# Editing a minibinder against RuvC

The starting design is a 71-residue minibinder that lays its third strand alongside a strand of its target, the crossover junction endodeoxyribonuclease RuvC from Paenibacillus. Its helix covers the neighbouring surface with aromatic and charged side chains. All structures and outcomes here are computed, not measured.

Target sequence: MKIMGIDHGTNYAGWATMVAGRPRNFGIRDYTEIKMPAVLDAIYQDTYELLKRERPDVLVLERPVHFKNANSVLALVGAYSMVTLGALHLGIRIAEIRPTELKMHTGKGNADKETVAVEMQMLFGLDYDDIAVPLFYQRDDPKGKYKKGDIKERLYDPSDAIALCWACHQKIKKGAA

Starting design: MRLVSLRVRIEEFVFPSGRRYIKYTLYYRVESGRENQIVMFYLDDDEEEREEFREFFFRQVRRVRRRFRLR

Structure prediction before any mutation:
């Protein structure tokens, strides 16, 4: 059984595949330069091509259960819809995992992104920078607070996608027992 | 929006077990934007699937070129 996880935010998408409890392929895509409504088409087409290439038996997604403001809802629900539409068109089964379920299967009650990424690194021997992708400052701060090449932030989308696969794998194993 | 720069990086790494994996990175920048990236990792060990994955990556490069081209 080949599991694919997609963690789709407003600007970034992480994806991963897993077979026999081990990650196979994974990646991240950046949508920050594509605006609504064109971004919906990009997400659908990218998802369709990815699913067609990877051919998973099941696509696992985190169920969107909370929305803090109206502006983010359109983008998040839109992205989720385009991903699920891609799977539908290819006849790929969808499994949903709730946020609370995801935290339980990663072994952390209130796990944050860094904690999840460290766990994925330790479990699978992956390079931290591959699954928590660093973004770097492109210039020195005029006020001296940071330098060009310093890490500005990390994108945890790949580690989150691997965690989705892992949680799905764990649920399937427990159901089979 | 207009594509200002695009570059590709392909890196091969080795796990302690001796198995290889490949990192495909597309860096691109559009006008007034920061540098963006699409990153893909091939950890499978099937040689035929590896070549198909490489071709898939280059299809993503072409899609970025088309996506930021205006008529």
């Amino acid at each position: 059984m080949k599991i694919m996880g997609i963690d789709h935010g407003t600007n970034y998408a992480g994806w991963a595949t897993m077979v026999a409890g081990r990650p196979r392929n994974f990646g991240i895509r950046d949508y920050t330069e594509i605006k609504m409504p064109a971004v919906l088409d990009a997400i659908y087409q990218d998802t369709y091509e990815l699913l067609k290439r990877e051919r998973p038996d099941v696509l696992v997604l985190e169920r969107p259960v909370h929305f803090k403001n109206a502006n983010s809802v359109l983008a998040l629900v839109g992205a989720y819809s385009m991903v699920t539409l891609g799977a539908l068109h290819l006849g790929i089964r969808i499994a949903e995992i709730r946020p609370t379920e995801l935290k339980m299967h990663t072994g952390k009650g209130n796990a944050d992104k860094e904690t999840v990424a460290v766990e994925m690194q330790m479990l699978f021997g992956l390079d931290y920078d591959d699954i928590a992708v660093p973004l770097f400052y492109q210039r020195d701060d005029p006020k001296g607070k940071y330098k060009k090449g310093d890490i500005k932030e990390r994108l945890y989308d790949p580690s989150d996608a691997i965690a989705l696969c892992w949680a799905c794998h764990q649920k399937i194993k427990k159901g089979a027992a | 929006m207009r594509l200002v720069s695009l570059r590709v990086r392909i890196e091969e790494f080795v796990f302690p077990s001796g198995r290889r994996y490949i990192k495909y990175t597309l860096y691109y920048r559009v006008e007034s934007g920061r540098e963006n990236q699409i990153v893909m990792f091939y950890l499978d060990d099937d040689e035929e699937e590896r070549e198909e994955f490489r071709e898939f990556f280059f299809r993503q490069v072409r899609r970025v070129r088309r996506r930021f081209r205006l008529r």

Binder V39 and F41 pair their backbones with target I28 and F26, while binder M40 and F53 rest against target W15. Each trial edits the working design, meaning the best binder so far.

## D44→Q

Binder D44, in a loop, forms a salt bridge with target R24 and a hydrogen bond with target N25. What does D44→Q do?

The modelled interface deteriorates, so aspartate stays. Glutamine hydrogen-bonds to both target residues, but these neutral bonds probably cannot replace the attraction between opposite charges.

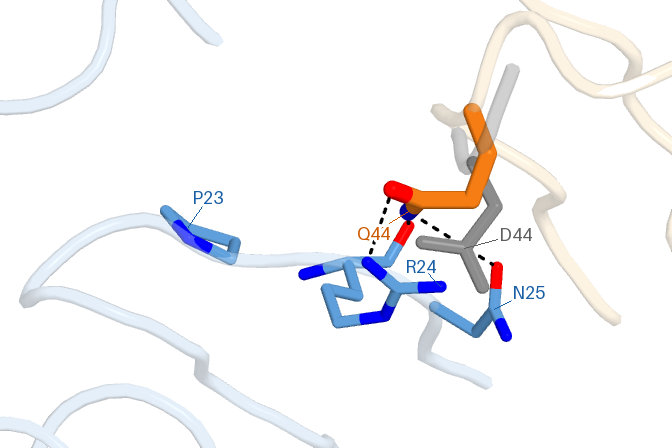
D44→Q beside target P23, R24 and N25, with the old side chain gray, the new one orange and target residues blue. Each close-up shows one of several predicted models, with close polar atoms joined by dashes; the description keeps to bonds found in a majority of the models.

## F41→M and R63→Y

Binder F41, on the third strand, lies against target F26 and D130, while R63 on the binder's helix touches target Q45 and pairs with target D46. How do F41→M and R63→Y fare?

The modelled interface deteriorates sharply, and both are dropped. Methionine keeps the same partners, but tyrosine only grazes the target, and binder R67 also loses its salt bridge to target D46. Those lost charge pairs are a plausible cause, though neither edit is tested alone.

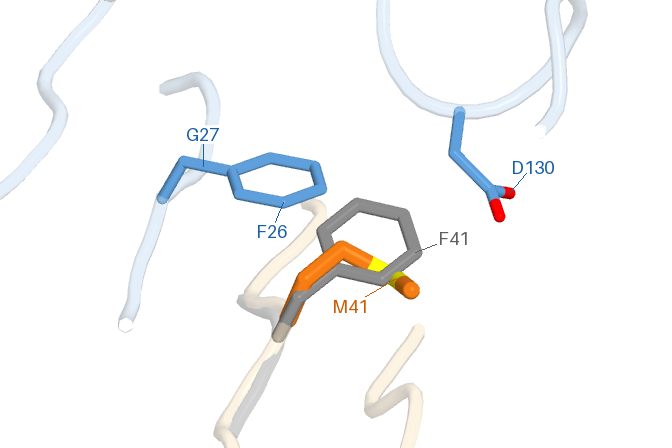
F41→M with target F26, G27 and D130.

## Q37→R and E49→N

Binder Q37, on the third strand, skims the target around I28 and L135. Binder E49, in the helix, forms salt bridges with target R53 and R55. What follows from Q37→R with E49→N?

A large deterioration of the modelled interface rules the pair out. Arginine bonds to the backbone of target P134, and asparagine holds target R53 through hydrogen bonds alone. The missing salt bridges may matter, but either edit could be responsible.

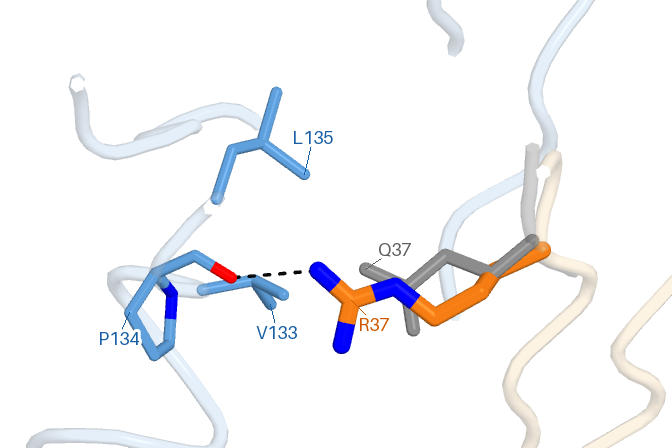
Q37→R with target V133, P134 and L135.

## M1→L and K23→L

Binder M1, at the chain's tip, brushes target E33, and binder K23, on the second strand, pairs with target D130. What about M1→L with K23→L?

The modelled interface deteriorates greatly, and neither is kept. This variant cannot be placed reliably on the target, so there are no new contacts to explain the result.

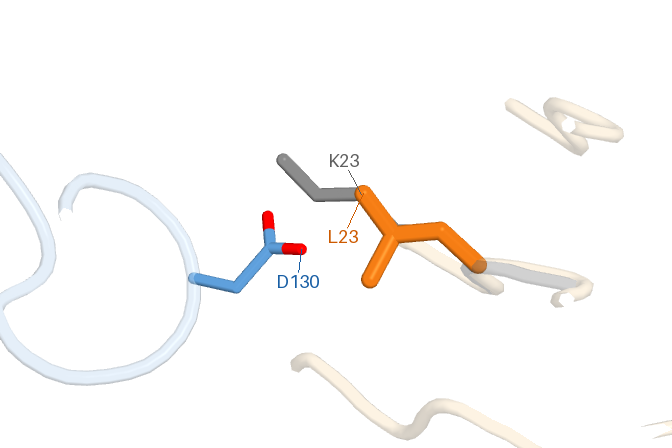
K23→L near target D130, with the variant overlaid on the earlier design's pose.

## V30→T and R66→E

Binder V30, on the second strand, leans on target E33, while binder R66, in the helix, has no lasting target contact. Do V30→T and R66→E make a difference?

The modelled interface improves, and both join the working design. Threonine and nearby binder S32 now hydrogen-bond to target E33, and binder R34 settles against target T32 and E33. A hydroxyl plausibly suits a carboxylate better than valine's methyl does, although R66→E may also contribute.

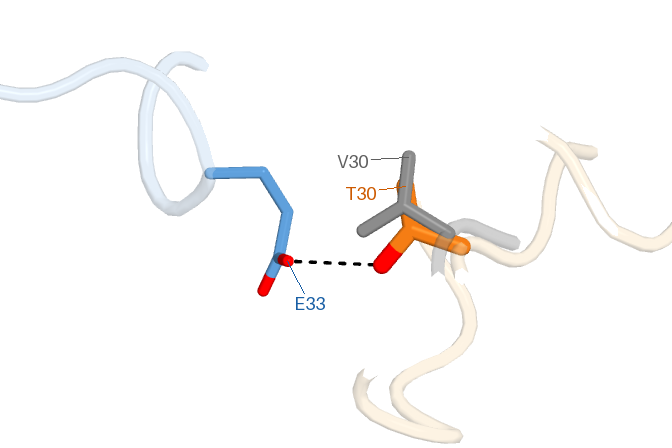
V30→T with target E33.

## R34→K and E52→Y

Binder R34, in a loop, hydrogen-bonds to target Y12 and T32 and forms a salt bridge with target D30. Binder E52, in the helix, just reaches target R53. Where do R34→K and E52→Y lead?

They make the modelled interface deteriorate and are discarded. Lysine keeps the salt bridge but loses the hydrogen bond to target T32 and contact with target E33, while tyrosine adds little. Arginine's broader head may fit this arrangement better, but the two edits cannot be separated.

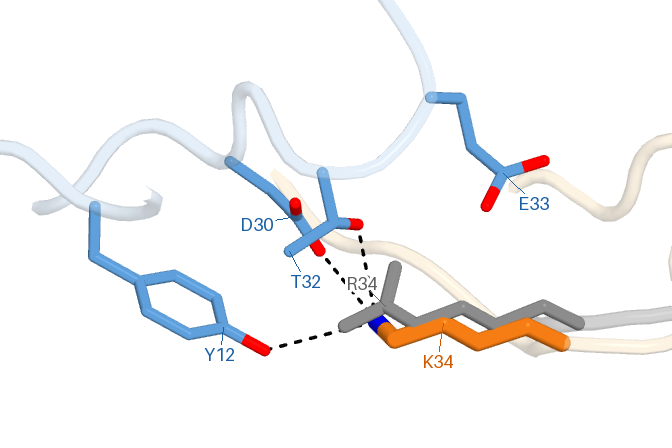
R34→K with target Y12, D30, T32 and E33.

## Q37→F

Binder Q37 still makes only glancing contact with target I28, D30, L135 and their neighbours. What happens with Q37→F?

This time the modelled interface improves, and the edit is carried forward. The ring nestles among target Y12, I28, D30, L135 and L155, and its backbone hydrogen-bonds to that of target D30. Covering this largely hydrophobic patch and extending the strand pairing probably outweigh the bonds that binder R34 loses as it turns to target E33.

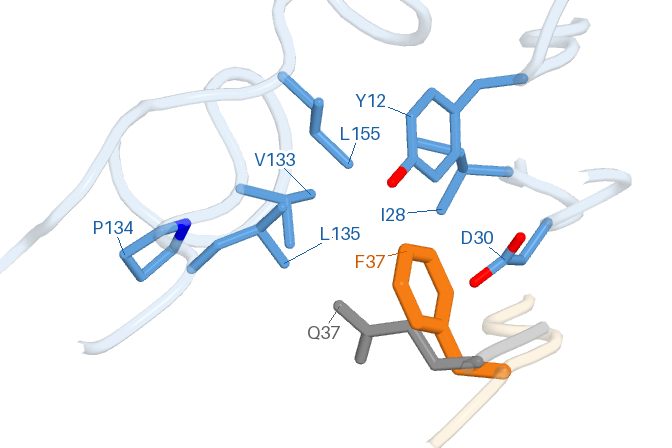
Q37→F with target Y12, I28, D30, V133, P134, L135 and L155.

## R19→K

Binder R19, on the second strand, sits near target R22, another positive charge. Does R19→K matter?

The modelled interface is essentially unchanged, so arginine remains. Lysine finds no consistent partner, suggesting that the nearby like charge costs little.

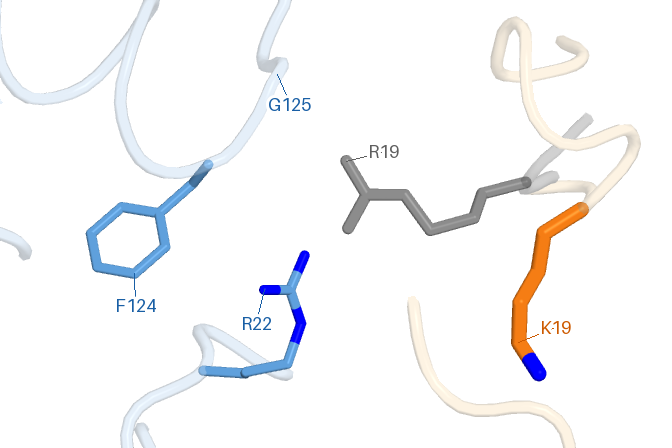
R19→K with target R22, F124 and G125.

## F37→M

Binder F37 covers the patch around target Y12, I28, L135 and L155. How does F37→M compare?

The modelled interface holds about level, and phenylalanine stays. Methionine lies against target V133 and L135 and preserves the backbone bond to target D30. An aromatic ring therefore seems optional if another hydrophobic side chain supports that pairing.

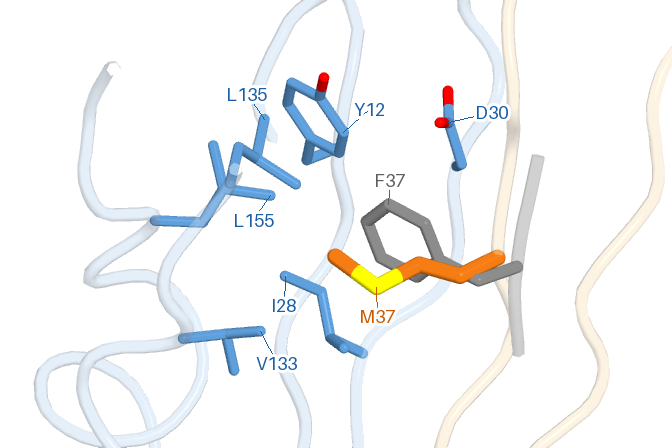
F37→M with target Y12, I28, D30, V133, L135 and L155.

## F15→V and Y42→Q

Binder F15, on the first strand, rests on target L126, and binder Y42, on the third, grazes target R24 and N25. What comes of F15→V with Y42→Q?

Together they improve the modelled interface and enter the working design. Valine still meets target L126, and glutamine fits against target N25. Binder P16 closes onto target G125 and L126, and binder S17 gains a backbone bond to that glycine, although some contacts go, including binder K23's salt bridge. Smaller side chains may let the loop approach, but neither edit can take sole credit.

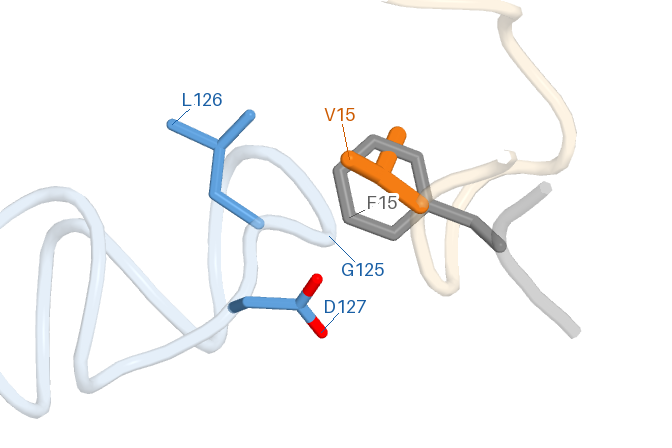
F15→V with target G125, L126 and D127.

## N36→Y

Binder N36, on the third strand, touches target D30 and E33 and hydrogen-bonds to target T32. What does N36→Y bring?

Little changes in the modelled interface overall, and asparagine is retained. Tyrosine touches all three without the hydrogen bond. Target E33 trades bonds to binder T30 and S32 for bonds to binder Y28 and R67, apparently an even exchange.

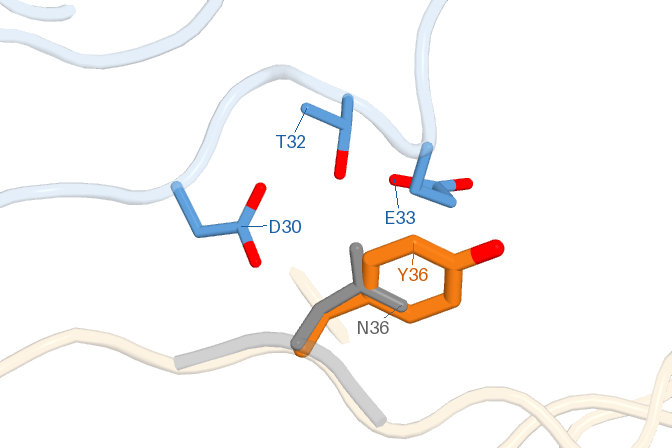
N36→Y with target D30, T32 and E33.

## F37→L and E49→W

Binder F37 spans its hydrophobic patch and pairs with the backbone of target D30, while binder E49 forms a salt bridge with target R53. How do F37→L and E49→W play out?

The modelled interface deteriorates, leaving the working design as it is. Leucine holds only target L135 and loses the backbone bond, and tryptophan lies against target R53 without a charge to offer. Either loss could explain the decline.

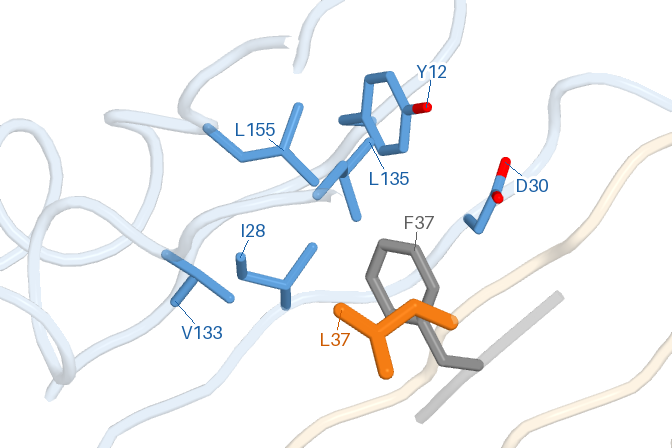
F37→L with target Y12, I28, D30, V133, L135 and L155.

## I38→H and Q60→D

Target R29 touches I38 on the binder's third strand and hydrogen-bonds to Q60 on the binder's helix. What is the effect of I38→H with Q60→D?

The modelled interface comes out about the same, and neither is adopted. Histidine hydrogen-bonds to target R29 and aspartate forms a salt bridge with it. The new acid also sits near target D46, however, and repulsion may cancel the gain.

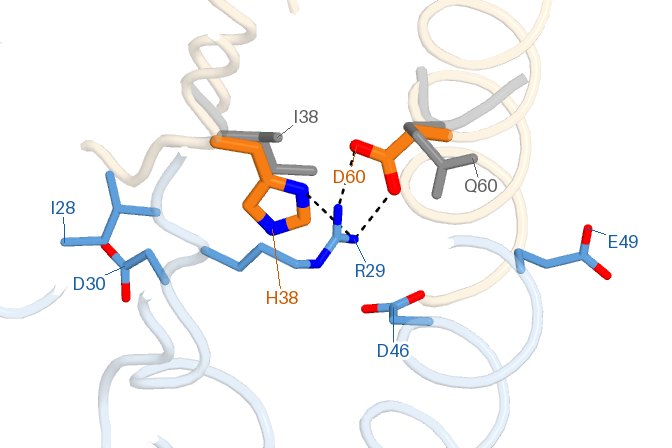
I38→H and Q60→D with target I28, R29, D30, D46 and E49.

## R19→Y and F41→L

Binder R19 now bonds to the backbone of target P23, close to target R22 and R24. Binder F41 still meets target F26 and D130. Do R19→Y and F41→L shift the balance?

No real change in the modelled interface results, so both are set aside. Tyrosine rests on target R22, and leucine keeps phenylalanine's partners and backbone pairing. Binder position 41 may tolerate another hydrophobic residue, unless the edits offset each other.

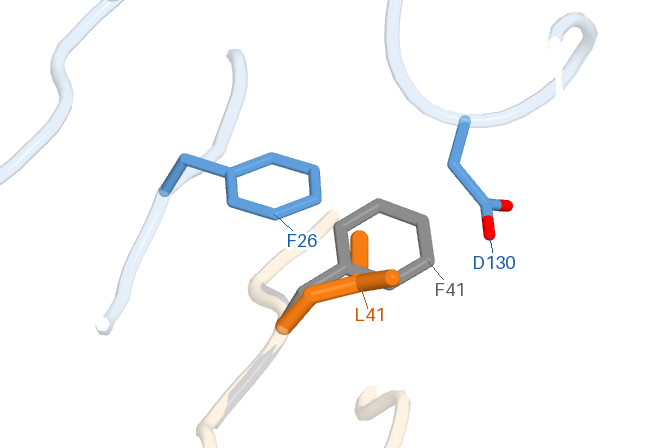
F41→L with target F26 and D130.

## R34→L and E52→D

Binder R34 now only brushes target T32 and E33, whereas binder E52 forms salt bridges with target R53 and R55. What do R34→L and E52→D produce?

The modelled interface deteriorates steeply, and both are rejected. Leucine contacts target E33, the shorter acid pairs only with target R53, and binder V15 and P16 lose their hold around target L126. The binder may have shifted, but the contacts do not reveal which edit is responsible.

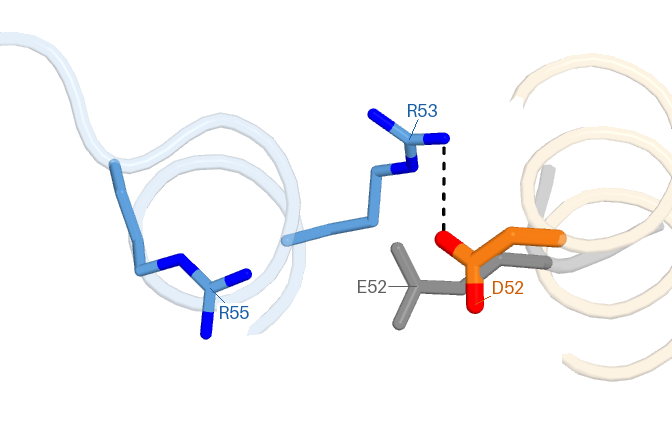
E52→D with target R53 and R55.

## The design with F15→V, V30→T, Q37→F, Y42→Q and R66→E

The best design carries these five edits. Its modelled interface is greatly improved over the start and is predicted with confidence.

Final design: MRLVSLRVRIEEFVVPSGRRYIKYTLYYRTESGRENFIVMFQLDDDEEEREEFREFFFRQVRRVRERFRLR

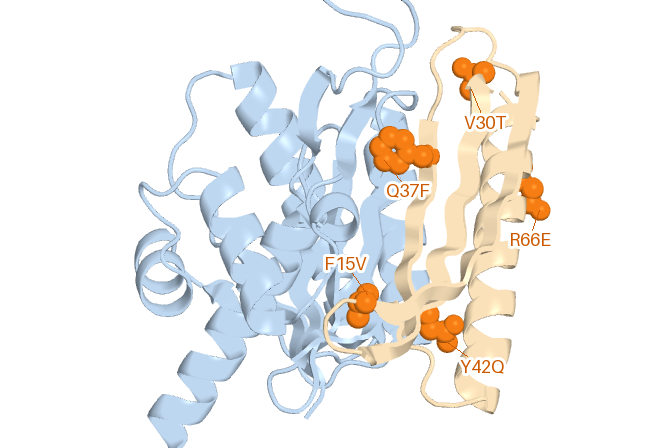
The final complex, with the target pale blue, the binder pale orange and side chains that differ from the start as orange spheres.

## What this target wants

The predictions favor a binder strand whose positions 37, 39 and 41 pair with the backbones of target D30, I28 and F26. The clearest preference is at binder position 37, for a hydrophobic side chain that keeps this pairing: phenylalanine improves on glutamine, and methionine does about as well.

Around that strand, the favored design has a hydroxyl at position 30 facing target E33, and smaller residues at 15 and 42, with its loop against target G125 and L126. These lessons come from paired edits. Binder M40, F53 and F56 supply hydrophobic contact around target W15 and L50, though no trial varies them.

The predictions also favor complementary charges: binder acids at 49 and 52 near target R53 and R55, an acidic loop by target R24, and binder arginines at 63 and 67 for target D46. They argue against neutralizing binder D44 and, less directly, against removing charge at binder positions 23, 49 or 63, or replacing binder R34 and E52 together.